Mutating a nanobody against ribonuclease VapC

The target is ribonuclease VapC from Alphaproteobacteria, possibly a single domain of the protein. Its binding site consists mainly of helical surface and an adjoining loop, and the binder is a nanobody (VHH) of 118 residues. All structures and binding outcomes here are computed predictions, not measurements.

Target sequence: MILLDTDAVSNESKRVPDPNAAAWLASQVDGTLFLSVVTIDEIEYGIAKISKSGKEVAAQKLCAWRDGLVHRFSSRILPVTIEVSKRCGRLRAELGHGGYDILIAATAIEHGLVVATRNMKHFGPTGVSLVNPWT

Starting nanobody sequence: QVKLEESGGGLVQAGGSLRLSCAASGRTEGIKIMGWFRQTPGKERELVAAIYISENVTHYADSVKGRFTISRDNAKSTVYLQMNSLKPEDTAVYYCAAFELGVFRGYWGPGTQVTVSS

Backbone model:
Amino acid sequence: MILLDTDAVSNESKRVPDPNAAAWLASQVDGTLFLSVVTIDEIEYGIAKISKSGKEVAAQKLCAWRDGLVHRFSSRILPVTIEVSKRCGRLRAELGHGGYDILIAATAIEHGLVVATRNMKHFGPTGVSLVNPWT
Amino acid sequence: QVKLEESGGGLVQAGGSLRLSCAASGRTEGIKIMGWFRQTPGKERELVAAIYISENVTHYADSVKGRFTISRDNAKSTVYLQMNSLKPEDTAVYYCAAFELGVFRGYWGPGTQVTVSS
């Protein structure tokens, strides 16, 4: 069971996606992939920035992609629960820094999931199990 | 649904060449990437080359750069892999693949054997 970080799932929305990551995603069994609500936050932030820059057609295409993603994952979009929040707080204290990566790692640890990411250096210190779709 | 069929595999001596073909049929309008992967016994399947349908951009594994060329025939929905300066380590089953992005869907051909003798 695998939790996709934002870069891993967003590869599908790029004009020129990485073919290793695309093949890796396509090889996974549907229903075994999960997202964090934090990833929805990051996607929405990116869409809003594109809209503010005046690129409305591009923003609308990403909105359609985001809506399809939310529909496809449905209950497999995991919330930040009290238990996830407690774990994230402990991890941030141990590591001396914070960010959405720590919330994603805390979510994965609480649910016993492997994190799919290319950012191995960001996630490694959290002790979460990792896989890199880009290799 | 999309169906992929490879052809052009076979036995060749080191230093030789082969050209693989992959014909795609069915509902292909959603395909964004086509490419070639290979697998040797006891090893994981690895990317060889890919081509982006809309952008006409190519990607190659380091092990084949300068020796292999991927190309596409727009009129026939066919992708080619020209393999030159073949080495024994290129021996593998070569699979054509196509990916429908946004829905995490991939299609694979049955594979064709390429054997490079020393």

Residues are numbered sequentially along each chain, not by an antibody scheme. Each candidate carries mutations in the nanobody and is compared with the working design, the best one so far.

Candidate 1. Problem: Is the G102R variant predicted to be a tighter or a looser binder than the working design? Solution: Much looser. In CDR3, Gly102 hydrogen-bonds through its backbone to the target's Glu12. Arginine might seem a natural partner for that acid, but the variant cannot be placed reliably on the target, so no contacts explain the failure. The starting design stays.

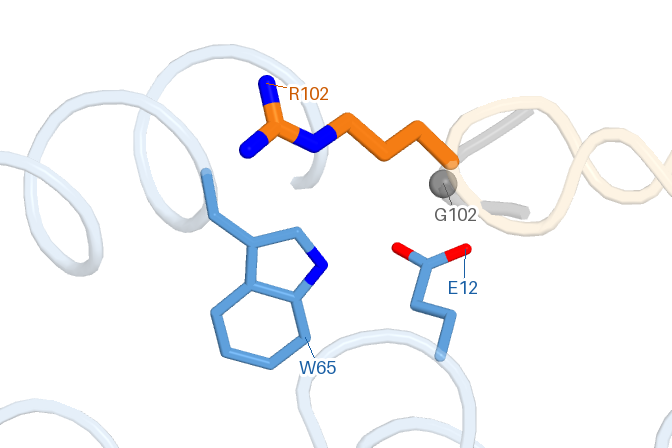
G102R near the target's Glu12 and Trp65, with the old side chain in gray, the new one in orange and target residues in blue. These views use one predicted model apiece and draw its polar contacts as dashes; some don't hold up in repeat predictions, and the text doesn't count them.

Candidate 2. Problem: Which word fits the predicted binding of Y52K, stronger or weaker? Solution: Weaker, by a wide margin. Tyr52 in CDR2 lies against the target's Val16, Pro17 and Pro19 and hydrogen-bonds to the Pro17 backbone. Lysine yields no dependable binding arrangement. A positive charge plausibly suits this nonpolar patch poorly, especially beside the target's Arg15. The mutation is dropped.

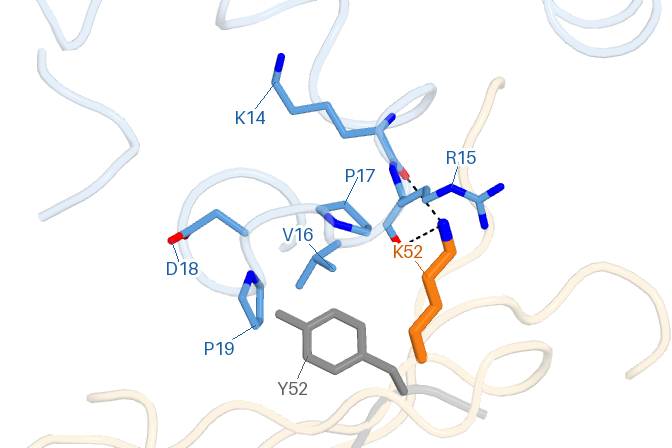
Y52K beside the target loop from Lys14 to Pro19.

Candidate 3. Problem: What would you expect R105W to do to binding strength? Solution: Probably weaken it greatly. Arg105 in CDR3 only grazes the target's Ala26, yet with tryptophan the complex becomes uncertain. So slight a contact does not explain the loss, though the bulky ring might disturb the shape of CDR3. Arg105 stays.

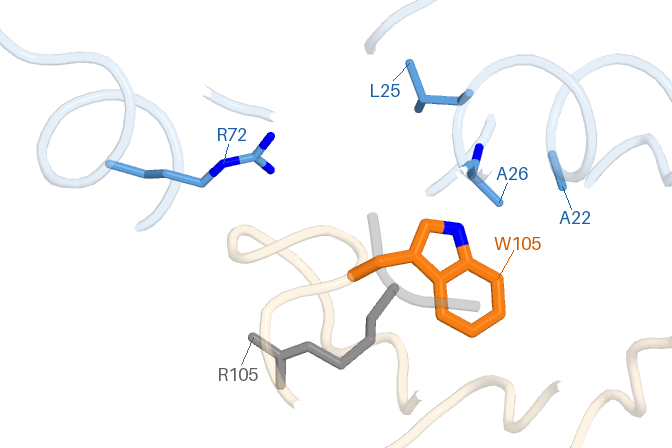
R105W with the target's Ala22, Leu25, Ala26 and Arg72.

Candidate 4. Problem: Is I33M+Y52V predicted to bind better or worse than the working design? Solution: Far better. Met33 in CDR1 keeps isoleucine's contact with the target's Pro17 and also reaches Pro19. Val52 retains only Pro17, but the nanobody's Val57 now meets Val16, and its His59 hydrogen-bonds to the Pro17 backbone, as tyrosine did. Gly102 gains a bond between its own backbone and that of the target's Glu12. The pair may let the nanobody settle more closely around the loop, though neither mutation can be credited alone. This becomes the working design.

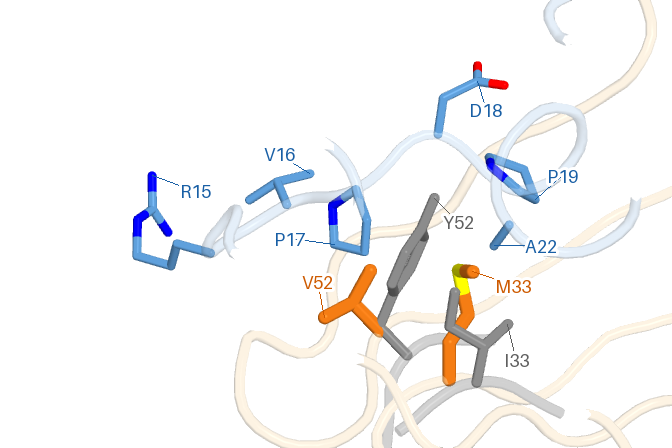
I33M+Y52V along the target's Arg15 to Pro19 and Ala22.

Candidate 5. Problem: Would you expect F104L to destabilise the complex? Solution: Yes, that is likely. Phe104 in CDR3 occupies a largely hydrophobic pocket formed by the target's Val9, Glu12, Leu25, Leu33, Leu69, Arg72 and Phe73. Leucine loses Val9, Leu33 and Leu69. Elsewhere, Met33 leaves the target's Pro17 and Gly102 loses its backbone-to-backbone bond, so the cost may come from a wider shift of the interface. Phe104 is kept.

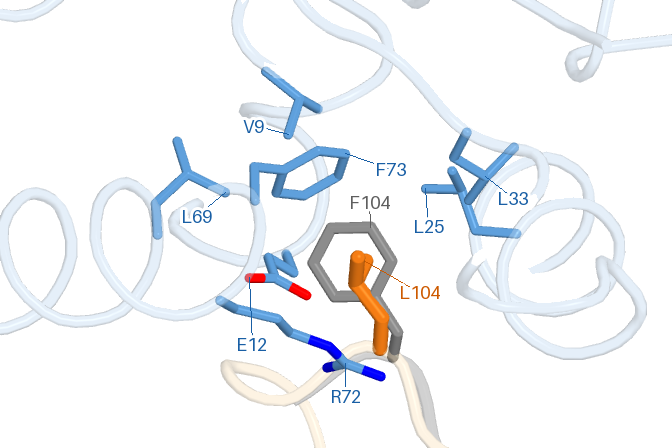
F104L among the target's Val9, Leu25, Leu33, Leu69 and Phe73.

Candidate 6. Problem: Is F104W+R105K predicted to hold the target more tightly? Solution: Seemingly not; its grip loosens. Tryptophan keeps most of the pocket contacts, trades the target's Leu69 for Leu4 and hydrogen-bonds to Glu12. Lys105 brushes Ala26 just as arginine does. However, the nanobody's Gly102 loses its hydrogen bonding to Glu12, perhaps because the larger ring displaces CDR3. The mutations' effects cannot be separated, and neither is kept.

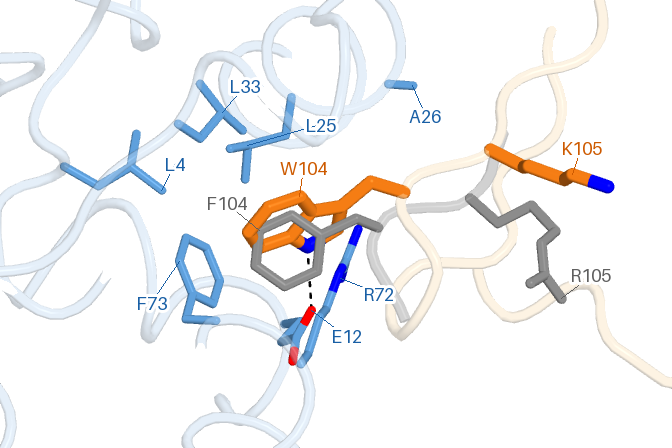
F104W+R105K with the target's Leu4, Glu12, Ala26 and Phe73.

Candidate 7. Problem: Is M33L+G102A a tighter or a looser binder in the prediction? Solution: Looser. The nanobody's Leu33 touches the target's Pro19 but no longer Pro17. The Ala102 backbone bonds to Arg72 instead of Glu12, while Phe104 loses its own backbone bond to Glu12 and its contact with Leu69. Either mutation could be responsible, and the working design is unchanged.

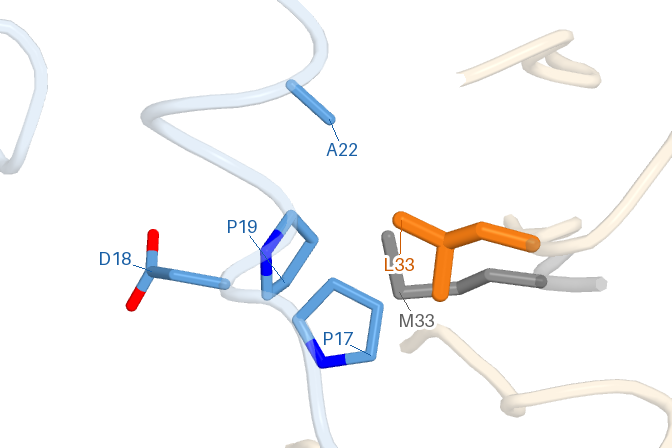
M33L near the target's Pro17, Asp18, Pro19 and Ala22.

Candidate 8. Problem: Is the predicted binding of G102T+G106Y stronger or weaker? Solution: Much weaker. Tyr106 in CDR3 rests against the target's Leu25 and Ala26, where glycine hardly reached, but Thr102 keeps only a faint touch on Glu12. The Phe104 backbone switches from Glu12 to Arg72. Although the nanobody's Lys32 gains contact with Pro17, Met33 and His59 let go of it. The new contacts apparently cannot repay the lost hydrogen bonds, and both mutations are discarded.

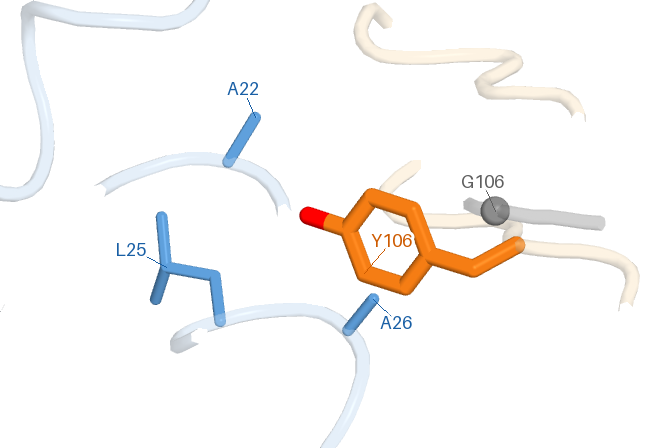
G106Y beside the target's Ala22, Leu25 and Ala26.

Candidate 9. Problem: What is L101E+G102Y expected to do to binding strength? Solution: Probably strengthen it. Glu101 in CDR3 gives up leucine's contact with the target's Pro17 and only skims Glu12. Tyr102 preserves the backbone-to-backbone bond with Glu12 and lays its ring against Ser13 and Trp65. The nanobody's Lys32 now touches Pro17 and bonds to the Arg15 backbone. Phe104 trades Leu69 for Leu4, and Val103 loses a backbone bond to Arg72. Aromatic contact with Trp65 is a plausible benefit, but the gain belongs to the pair, which enters the working design.

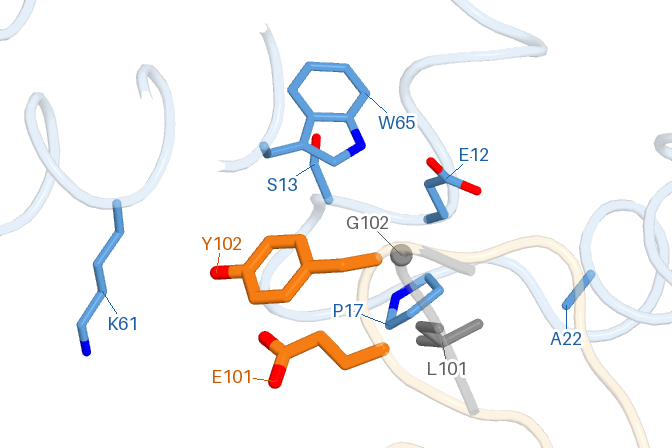
L101E+G102Y with the target's Glu12, Ser13, Pro17 and Trp65.

Candidate 10. Problem: Would V52L+F99M be predicted to bind better or worse? Solution: Far worse. Val52 sits against the target's Val16 and Pro17, while Phe99 in CDR3 covers Ala22, Ala23 and Ala26 on a helix. The variant has no trustworthy placement on the target. Leucine might crowd the loop, or flexible methionine might replace a flat ring poorly, but the two cannot be told apart. Neither is adopted.

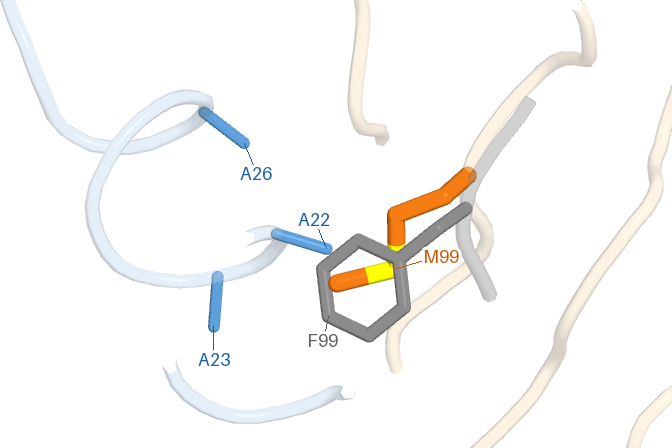
F99M facing the target's Ala22, Ala23 and Ala26.

Candidate 11. Problem: Would you expect V103S to make the complex less stable? Solution: No, it is likely stabilised. Val103 in CDR3 makes only glancing contact with the target's Glu12 and Arg72, whereas Ser103 hydrogen-bonds to Glu12 through its backbone. A small polar residue may suit these charged surroundings better than a branched hydrophobic one. Ser103 joins the working design.

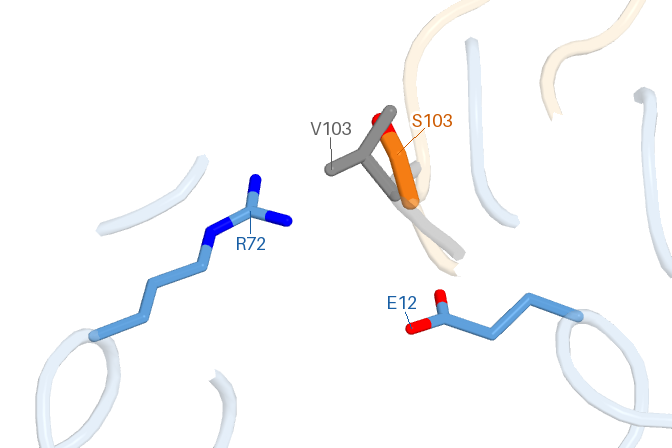
V103S near the target's Glu12 and Arg72.

Candidate 12. Problem: Does F104S hold the target more tightly in the prediction? Solution: Seemingly not; its grip stays similar. Serine abandons most of the hydrophobic pocket, but keeps contact with the target's Leu25 and the backbone bond to Glu12, and adds a hydrogen bond to Arg72. The nanobody's Glu55 also reaches Val16, and Tyr102 reaches Lys61. These gains may offset the missing ring, so filling the pocket appears not to be essential. With no clear advantage to serine, Phe104 stays.

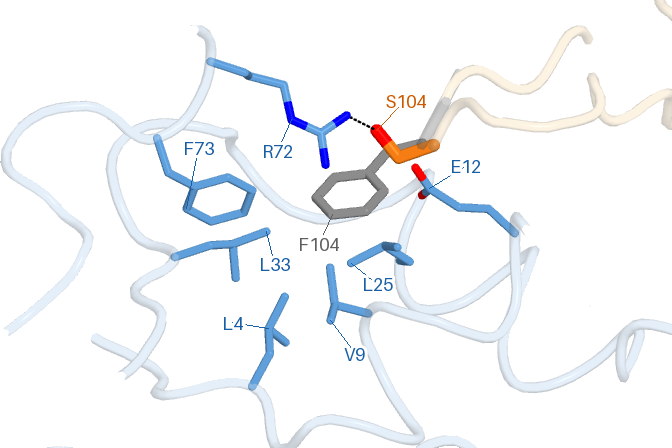
F104S with the target's Glu12, Leu25, Arg72 and Phe73.

Candidate 13. Problem: Is A50L+S103D predicted to be a tighter or a looser binder? Solution: Much looser. Asp103 replaces serine's backbone bond with a negative charge close to the target's Glu12, which should repel it. Leu50 in CDR2 touches Pro19 as alanine does, but the nanobody's Met33 and framework Leu47 lose that proline, and Leu47 also loses Asn20. Phe104 picks up Pro17 and Ala22, and Glu55 picks up Val16, suggesting a shifted fit. Repulsion and crowding may both contribute, and the pair is rejected.

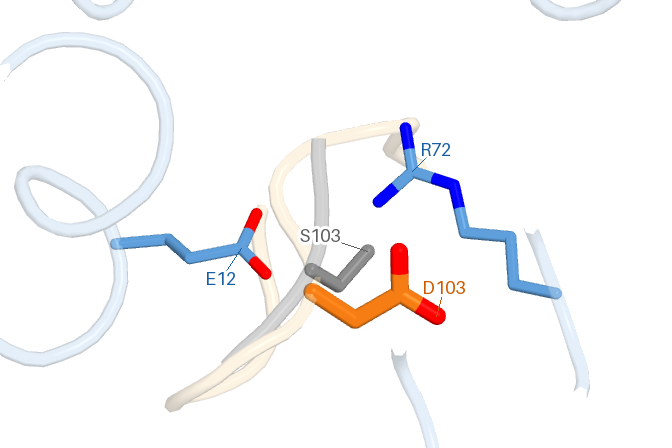
S103D near the target's Glu12 and Arg72.

Candidate 14. Problem: Which describes the predicted binding of Y102H+F104I, stronger or weaker? Solution: Far weaker. His102 keeps tyrosine's contacts and adds the target's Lys61, which also forms a salt bridge with the nanobody's Glu101. Ile104 retains the backbone bond to Glu12 but otherwise touches only Leu25 and Asp30. Since serine leaves the pocket without penalty, that loss alone does not explain so large a drop. The working design keeps Tyr102 and Phe104.

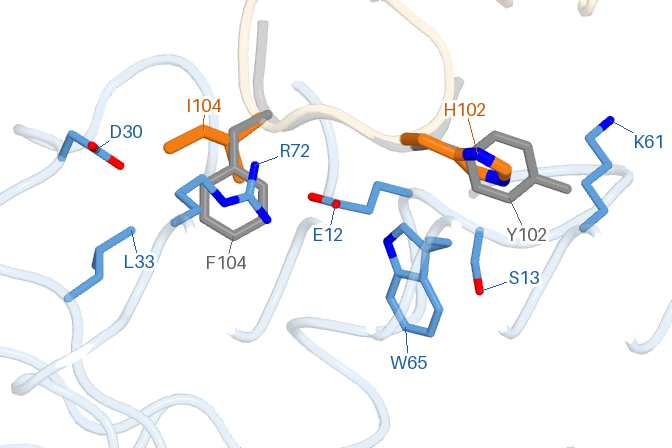
Y102H+F104I with the target's Glu12, Asp30, Lys61 and Trp65.

Candidate 15. Problem: How would you expect S103A to affect binding strength? Solution: It probably weakens it. Alanine makes the same backbone hydrogen bond to the target's Glu12, so the contacts do not account for the difference. Serine's hydroxyl may help through solvation or by steadying CDR3. Ser103 is retained.

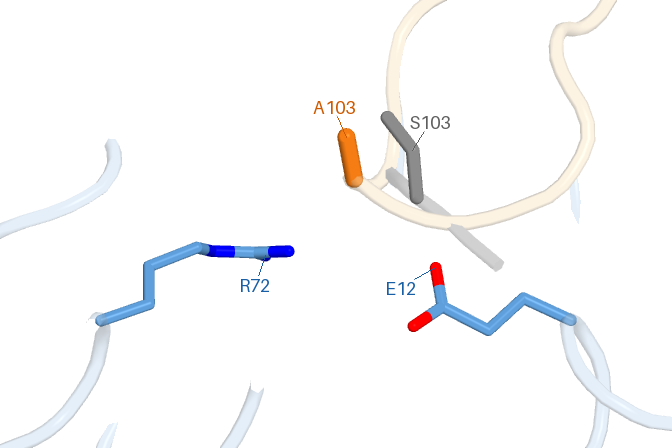
S103A near the target's Glu12 and Arg72.

Candidate 16. Problem: Is F99V predicted to bind better or worse than the working design? Solution: Far worse. Phenylalanine spans the target's Ala22, Ala23 and Ala26, while valine reaches only Ala22. Alanines leave a shallow helical face, which a broad ring probably covers better than a short, branched side chain. Phe99 stays.

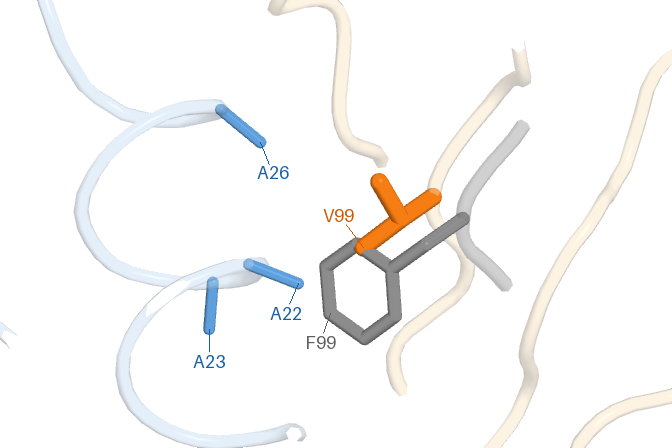
F99V facing the target's Ala22, Ala23 and Ala26.

The best design overall is candidate 11, carrying I33M+Y52V+L101E+G102Y+V103S. It is predicted to bind far better than the starting nanobody, with a confidently modelled interface.

Final nanobody sequence: QVKLEESGGGLVQAGGSLRLSCAASGRTEGIKMMGWFRQTPGKERELVAAIVISENVTHYADSVKGRFTISRDNAKSTVYLQMNSLKPEDTAVYYCAAFEEYSFRGYWGPGTQVTVSS

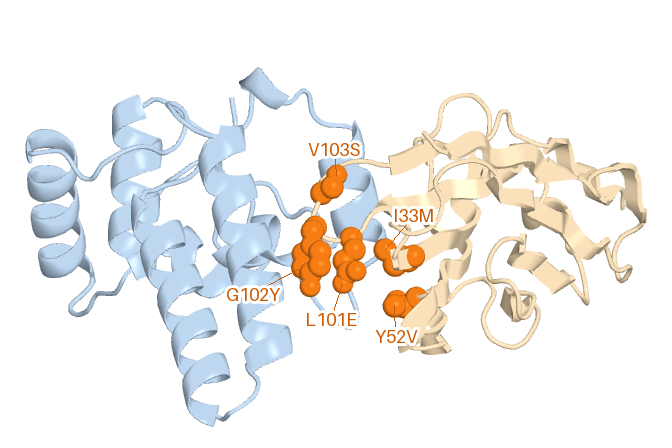
The final complex, with the target in pale blue, the nanobody in pale orange and side chains that differ from the start as orange spheres.

What does this target want from a binder? At its Arg15 to Pro19 loop, the predictions favor nonpolar cover from the nanobody's Met33, Leu47, Ala50, Val52 and Val57, with Lys32 bonding to the Arg15 backbone and Glu55 forming a salt bridge with its side chain. On the target's alanine-rich helix, they favor a broad ring at nanobody position 99, alongside framework Phe37 and Trp108.

Around the target's Glu12, they favor backbone hydrogen bonds from nanobody positions 102 to 104. The preferred side chains are tyrosine at 102 against the target's Trp65 (introduced with Glu101), small polar serine at 103, and phenylalanine in the pocket at 104, where serine does about as well.

The predictions disfavor the single mutations Y52K, F99V, G102R, S103A, F104L and R105W. They also argue against combinations that pull the CDR3 backbone away from Glu12 and, less certainly, against an acid at 103 or extra bulk at 50.